# Substitutions in a nanobody against a pyrimidine 5'-nucleotidase

A helical glutamate, ringed by side chains from the nanobody's CDR2, marked the site on this target, a pyrimidine 5'-nucleotidase from Betaproteobacteria. None of these nanobodies was made or assayed; all structures and binding effects were computed.

Target sequence: MRRLRRPAAESRARHQASRLWLIDLDNTLHDASFRIMAEINQRMTHYVAEHLGVDLAAASAVREQYWRRYGATLLGLVRHHGVDPEDFLAKTHPADHELPTMVSHRPGLAQKLRRLRGRRWLLTNAPRRYTLALLDRLGIRRSFDRLICIEDMQALGRLQPKPARWLWTHLIRQAALPASRLTLVDDSCDNLRAAHRMGLATARVWASPSFVARTRLQGRPAVIRRPGYVRHQVNSLASLARWA

Starting nanobody (VHH): DVQLVESGGGLVQPGGSLRLSCAASGFTFSDYAMGWFRQAPGKEREFIGAINKSGRFRYYAISERGRFTISRDNSKNTLYLQMNSLRPEDTAVYYCAARQPRGGRYNRPETYDYWGQGTLVTVSS

Co-folded model of the target and the binder:
Amino acid sequence: MRRLRRPAAESRARHQASRLWLIDLDNTLHDASFRIMAEINQRMTHYVAEHLGVDLAAASAVREQYWRRYGATLLGLVRHHGVDPEDFLAKTHPADHELPTMVSHRPGLAQKLRRLRGRRWLLTNAPRRYTLALLDRLGIRRSFDRLICIEDMQALGRLQPKPARWLWTHLIRQAALPASRLTLVDDSCDNLRAAHRMGLATARVWASPSFVARTRLQGRPAVIRRPGYVRHQVNSLASLARWA
Amino acid sequence: DVQLVESGGGLVQPGGSLRLSCAASGFTFSDYAMGWFRQAPGKEREFIGAINKSGRFRYYAISERGRFTISRDNSKNTLYLQMNSLRPEDTAVYYCAARQPRGGRYNRPETYDYWGQGTLVTVSS
């Protein structure tokens, strides 16, 4: 039986080896909120308009209604209209050649990720093709032991992306670790709250270049309260390394 | 001309397994979503599951979760249904069907463009 009184160096090494970081992509590893998310939302609205035969105003309302009701527009489109998820994702997410004009390059990001000792899994509701291209653009394709994309989030023929309860249970089982040894790093309060309810540690990355720019337009930095379900709230990944 | 031909049906004991196949011809199989349905005597046609054109996304009726697995092989133009832990209540004619990806709800038979003739599965001692 392992004892807490083991030598500090051995105990710290075992502790680090028994930790898993679940790291979100959009607005966590790069600033998606200014350019990419606007483009994706616009493409979603056009997709809905075409597939339902409605104008853009009505399509935008449907997109938002399904997002609110099901947690993702795609889930409503599949449930009610038989939309093929692969077709939707391909037509709503930027192609590889578009990414350089939409994503800010982040030098040193791979080094910052390596400071999060233990295993690292990417956990994103984004499609695999877009994810792989973006990770290449950011220079962090090899920084993860596993990549978990929306295509991997199916339970018995039902899409179950973040924050679905099944997903957390599945990830805990796959990690073969106690839930408290898993840390979700995400910008979404809904995802962090759901993971916290399942016993995961949680870290919110709330500051991004777009967020900082918006705060400066208001004339001074906003103080953002840390929710009770967020263990660490930081403005960069480097700050998380001291909590590893 | 479009053809969907089911095979692999037959008599099986309760608790047994069967694998159904659906061979497709006369259309570009990889452009269509596929579904499995069944119809027991005196009952309405029942949705079992569907699979998108690439095979990457699958959908099942809630009642069939965990016992049945739908798959496809686009290189062989073939759809499959693996049925495990069979019960007498699974006795039915099993149909495969094809639909364009832009159809309505996948669990509604009227959204499917092409149908097979069916294969009989009998689960009995």

Numbering runs sequentially along each chain, not by an antibody scheme. The glutamate, target E86, accepted hydrogen bonds from binder N52 and S54 and formed a salt bridge with R56. Binder F57 lay against target P85, E86, E151, Q154 and L159. Each step was compared with the reference, the best design up to that point.

## 1. S54M

S54M was predicted to impair binding severely. The serine had hydrogen-bonded to target E86, and the variant could not be placed reliably. Methionine is bulkier and has no hydroxyl, either of which could explain the loss.

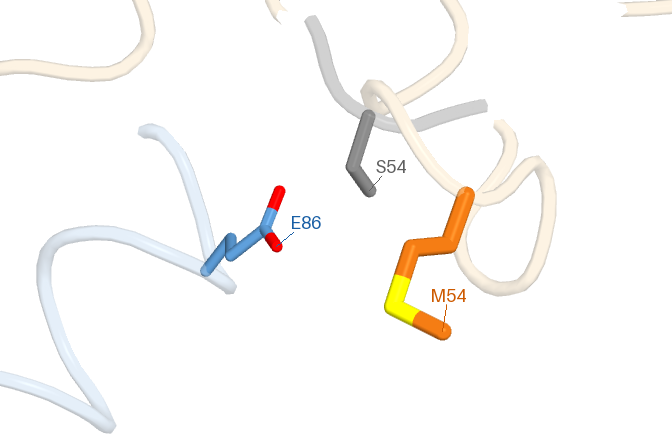
Binder S54M beside target E86, with the old side chain gray, the new one orange and the target blue. Each close-up shows one of several predicted models, with close polar atoms joined by dashes; the text goes by what most predictions agree on, which may be fewer bonds.

## 2. N52E and R56K

The calculation strongly disfavored N52E with R56K, finding no dependable binding mode. Binder N52 had hydrogen-bonded to target D84 and E86, so a glutamate there was plausibly repelled. That effect could not be separated from replacing the salt-bridging arginine.

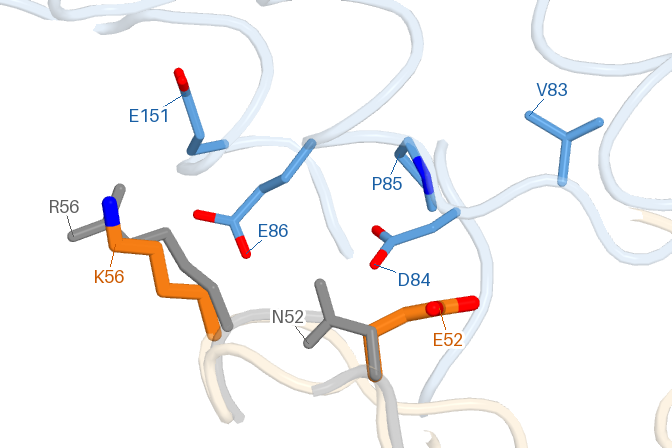
N52E and R56K laid onto the reference pose, near target D84, E86 and E151.

## 3. R56Y and R105N

With R56Y and R105N, predicted affinity was much lower. Binder R56 had paired with target E86 and leaned on E151, acids whose charge tyrosine cannot complement, while R105 in CDR3 had only grazed target R79 through G82. The variant's placement was uncertain, and either substitution could have been responsible.

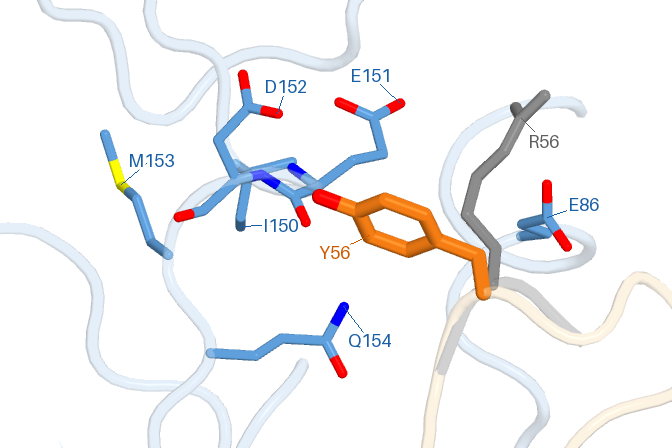
R56Y superimposed on the reference pose, with target E86 and I150 through Q154.

## 4. F57G and R105D

F57G combined with R105D was heavily disfavored by the calculation, and no credible complex emerged. Glycine removed the ring that had covered target P85, L159 and their neighbors, while aspartate reversed the charge at binder position 105. Both may have contributed.

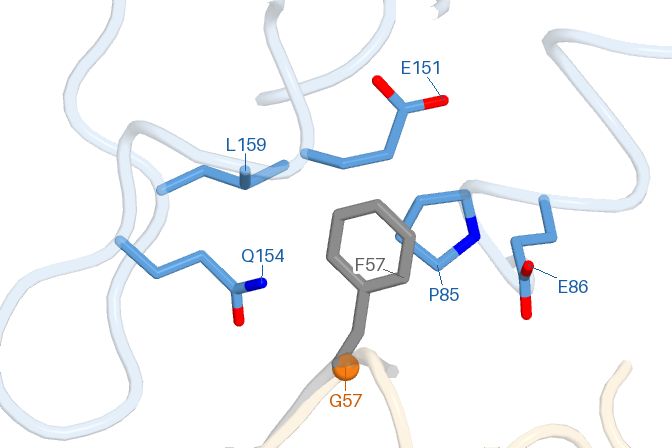
F57G overlaid on the reference pose, among target P85, E86, E151, Q154 and L159.

## 5. R105S

R105S alone lowered predicted affinity and left the binding mode unresolved. The arginine's glancing contact with target R79 through G82 did not explain the drop.

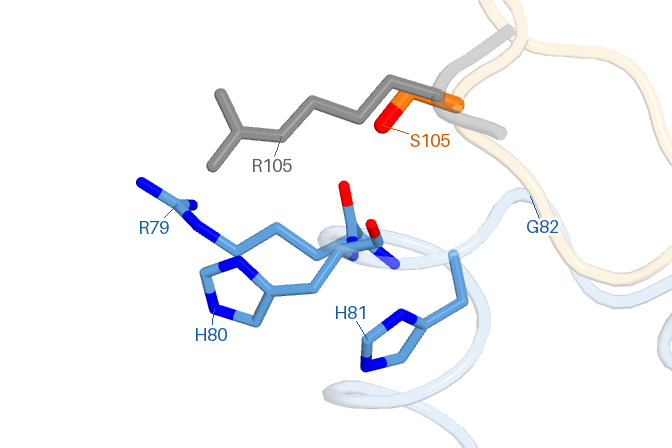
R105S laid onto the reference pose, beside target R79 through G82.

## 6. R105M

R105M was predicted to impair binding greatly, again without a trustworthy placement. Keeping a long side chain was thus not enough to replace arginine in the starting design, for reasons its sparse contacts did not reveal.

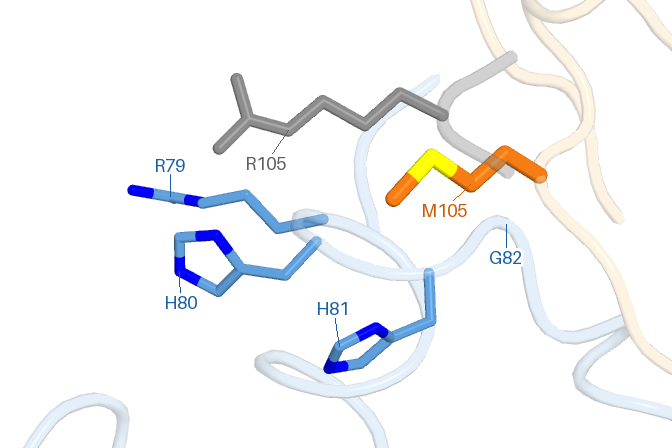
R105M next to target R79, H80, H81 and G82.

## 7. N52S and Y106L

The calculation favored N52S with Y106L, and the pair entered the reference. Binder S52 kept the hydrogen bond to target E86 but gave up the one to D84. Where Y106 had merely brushed target G82, L106 formed a backbone-to-backbone hydrogen bond with it and rested against D84.

Elsewhere, the backbones of binder K53 and S54 gained hydrogen bonds to target E86, R56 lost its salt bridge, and F57 exchanged target Q154 for L89. Smaller side chains may have let both loops settle closer, though neither substitution was tried alone.

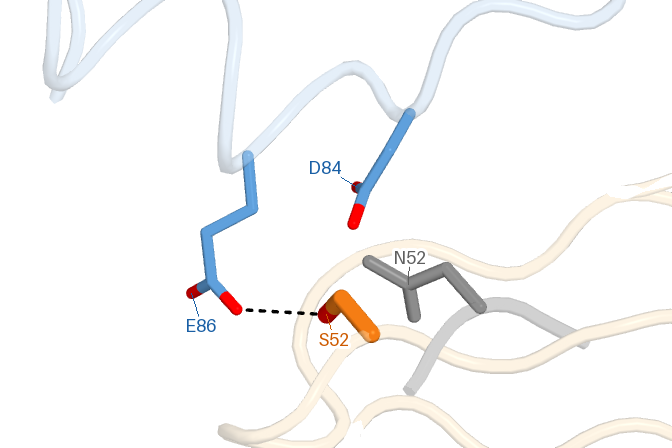
N52S with target D84 and E86.

## 8. R105Y

Predicted affinity was lower with R105Y. Binder R105 had by now come to rest on target H81. Tyrosine kept that contact, touched target H51 and hydrogen-bonded to its backbone, so the contacts did not account for the decline.

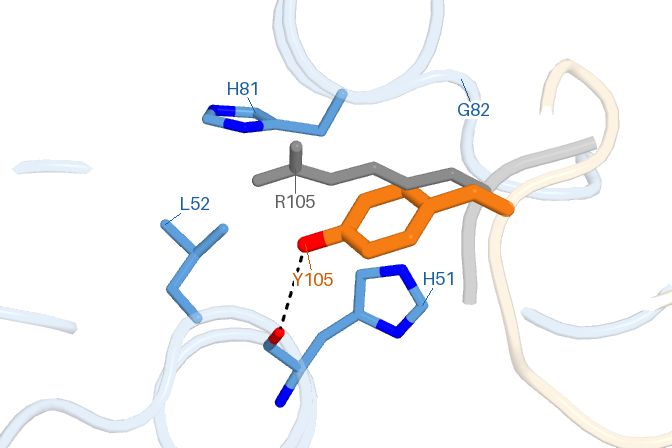
R105Y near target H51, L52, H81 and G82.

## 9. S52G and R56H

Together, S52G and R56H were predicted to impair binding. Histidine preserved the arginine's contacts with target E151 and Q154, but glycine lost the hydrogen bond to E86. The backbone bond from binder S54 to E86 also disappeared. A looser hold on the glutamate may have outweighed a new salt bridge between binder R99 and target D84, although the histidine could also have carried a cost.

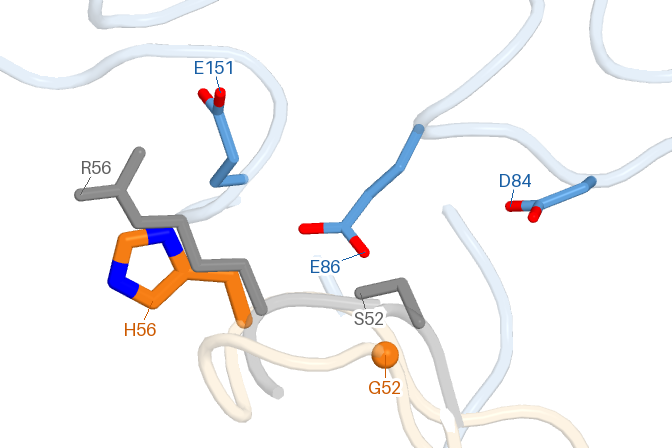
S52G and R56H with target D84, E86 and E151.

## 10. K53W

K53W was strongly disfavored by the calculation, which could not position the variant with confidence. The lysine had bonded to target E86 through its backbone, so the bulky indole may have acted by disturbing how the loop sat.

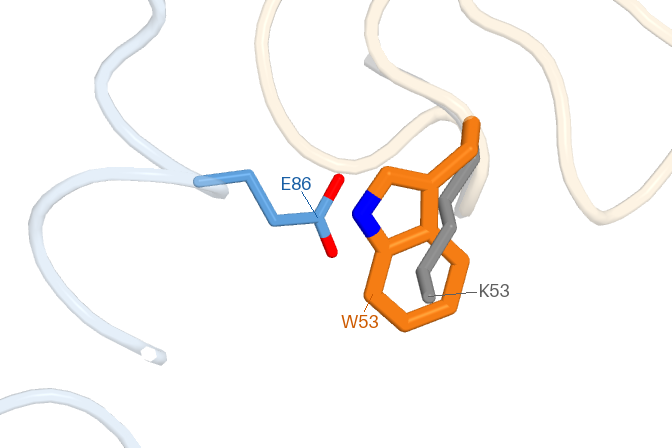
K53W beside target E86.

## 11. G103P

G103P was predicted to improve binding and was carried forward. The glycine had made a backbone hydrogen bond to target H51. Proline instead nestled against the helical residues Y47, E50 and H51, while binder G104 took over the bond. Binder L106 gained contact with target V83 and F57 regained Q154, though K53 lost its backbone bond to E86. The proline ring probably supplied nonpolar surface while stiffening CDR3.

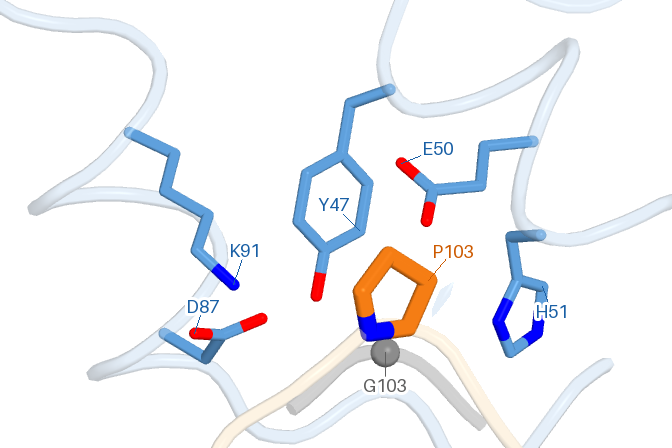
G103P with target Y47, E50, H51, D87 and K91.

## 12. S52K and P103M

Predicted affinity fell sharply with S52K and P103M, and no reliable complex was found. Despite its complementary charge, lysine may have been too long for the spot where serine had bonded to target E86. Methionine also removed the rigid ring that had met target Y47, E50 and H51, so the cause remained ambiguous.

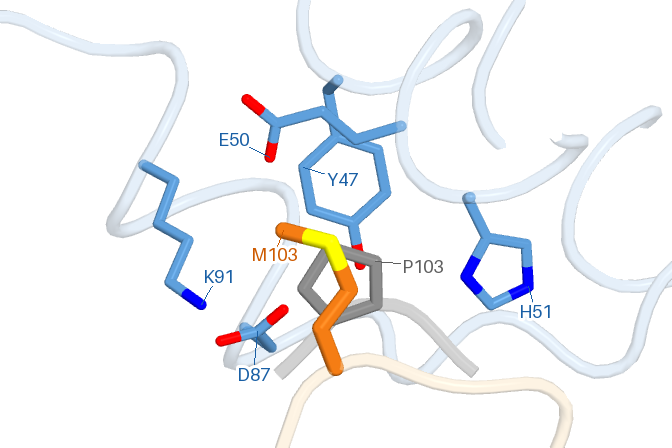
P103M near target Y47, E50 and H51.

## 13. R56K and R105S

R56K with R105S gave higher predicted affinity, and both joined the reference. Lysine retained the contact with target E151 and the backbone hydrogen bond to Q154, without the arginine's close approach to the like-charged target R128. Binder R105 had lain on target H81 and bonded to the H80 backbone; serine bonded to the H81 backbone instead. Binder Y59 also reached target G82.

Reduced repulsion, the new hydrogen bond or both may have helped. R105S had been disfavored in step 5, as had the pair containing R56K in step 2, suggesting that the accompanying residues mattered.

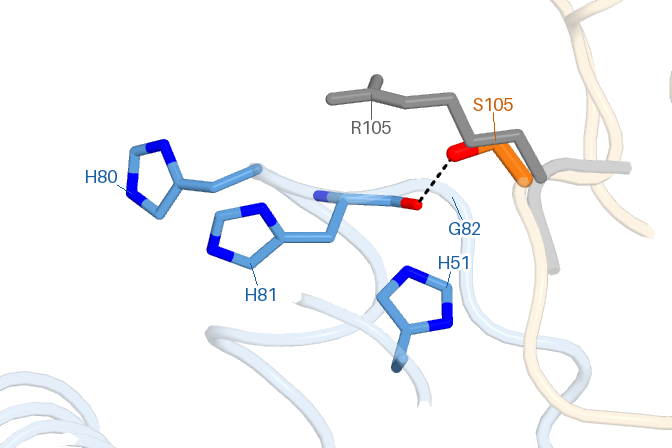
R105S with target H51, H80, H81 and G82.

## 14. S54L and S105G

S54L plus S105G was predicted to impair binding severely, leaving the pose in doubt. Each removed a hydrogen-bonding hydroxyl, one directed at target E86 and the other at the H81 backbone. The result echoed S54M, although the glycine's share was unknown.

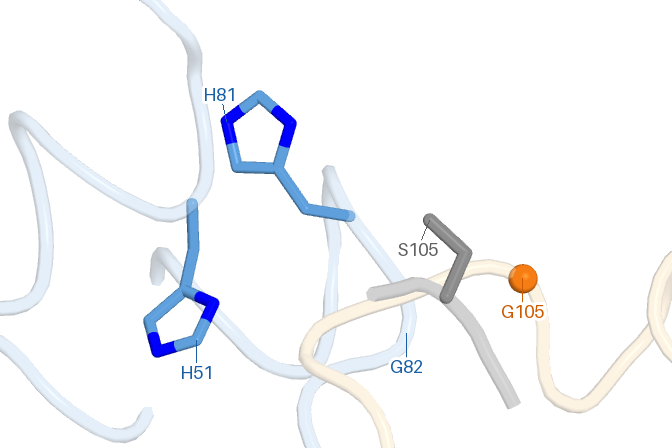
S105G beside target H51, H81 and G82.

## 15. K53W and P103I

The calculation strongly disfavored K53W with P103I. Tryptophan kept the lysine's contact with target E86 and added D87, isoleucine met the same helical residues as proline, and binder L106 lost target V83. These modest shifts hardly explained so large a drop, but K53W had already been costly alone.

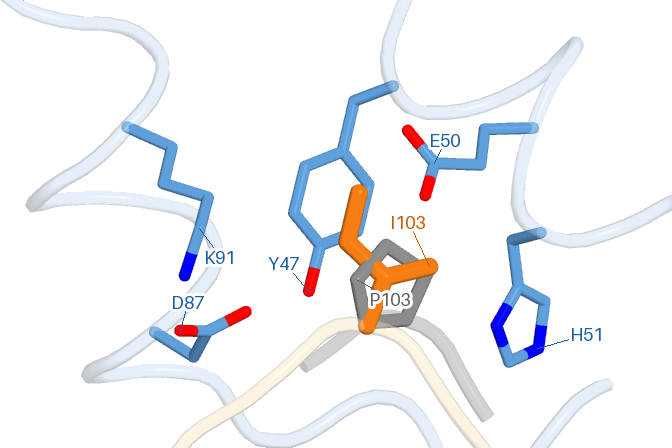
P103I against target Y47, E50 and H51.

## The final design

The step 13 design was the best overall, with predicted affinity far above that of the start and a confidently modelled interface. It carried N52S, R56K, G103P, R105S and Y106L.

Final sequence: DVQLVESGGGLVQPGGSLRLSCAASGFTFSDYAMGWFRQAPGKEREFIGAISKSGKFRYYAISERGRFTISRDNSKNTLYLQMNSLRPEDTAVYYCAARQPRPGSLNRPETYDYWGQGTLVTVSS

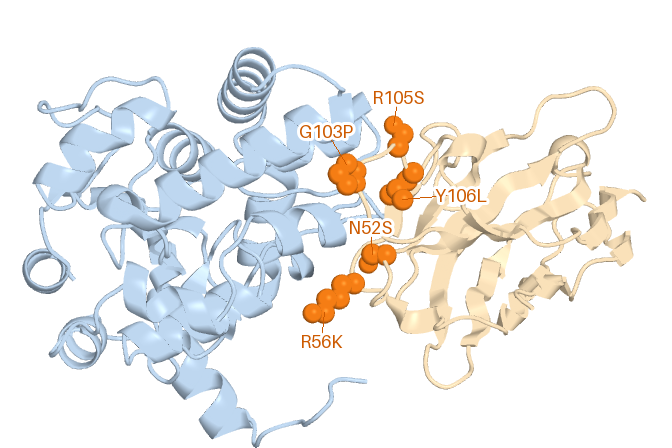
The whole final complex, with the target pale blue, the binder pale orange and side chains that differ from the start as orange spheres.

## What the target wanted from a binder

In CDR2, the predictions favored small hydrogen-bond donors around target E86, with serines at binder positions 52 and 54. Beside them, the best design kept lysine at 53, had lysine at 56 against target E151, and spread the aromatic F57 over a patch including target P85, L89 and L159.

In CDR3, they favored proline at 103 against target Y47, E50 and H51. Serine at 105 and leucine at 106, each introduced as part of a pair, followed target H81 through D84, bonding to its backbone. That serine was favored only alongside the other retained substitutions.

The predictions argued against tryptophan at 53, large hydrophobic side chains at 54, and methionine or tyrosine at 105. Less certainly, because these came only in pairs, they also disfavored glycine or long charged residues at 52, aromatic rings at 56, and removing F57 or P103.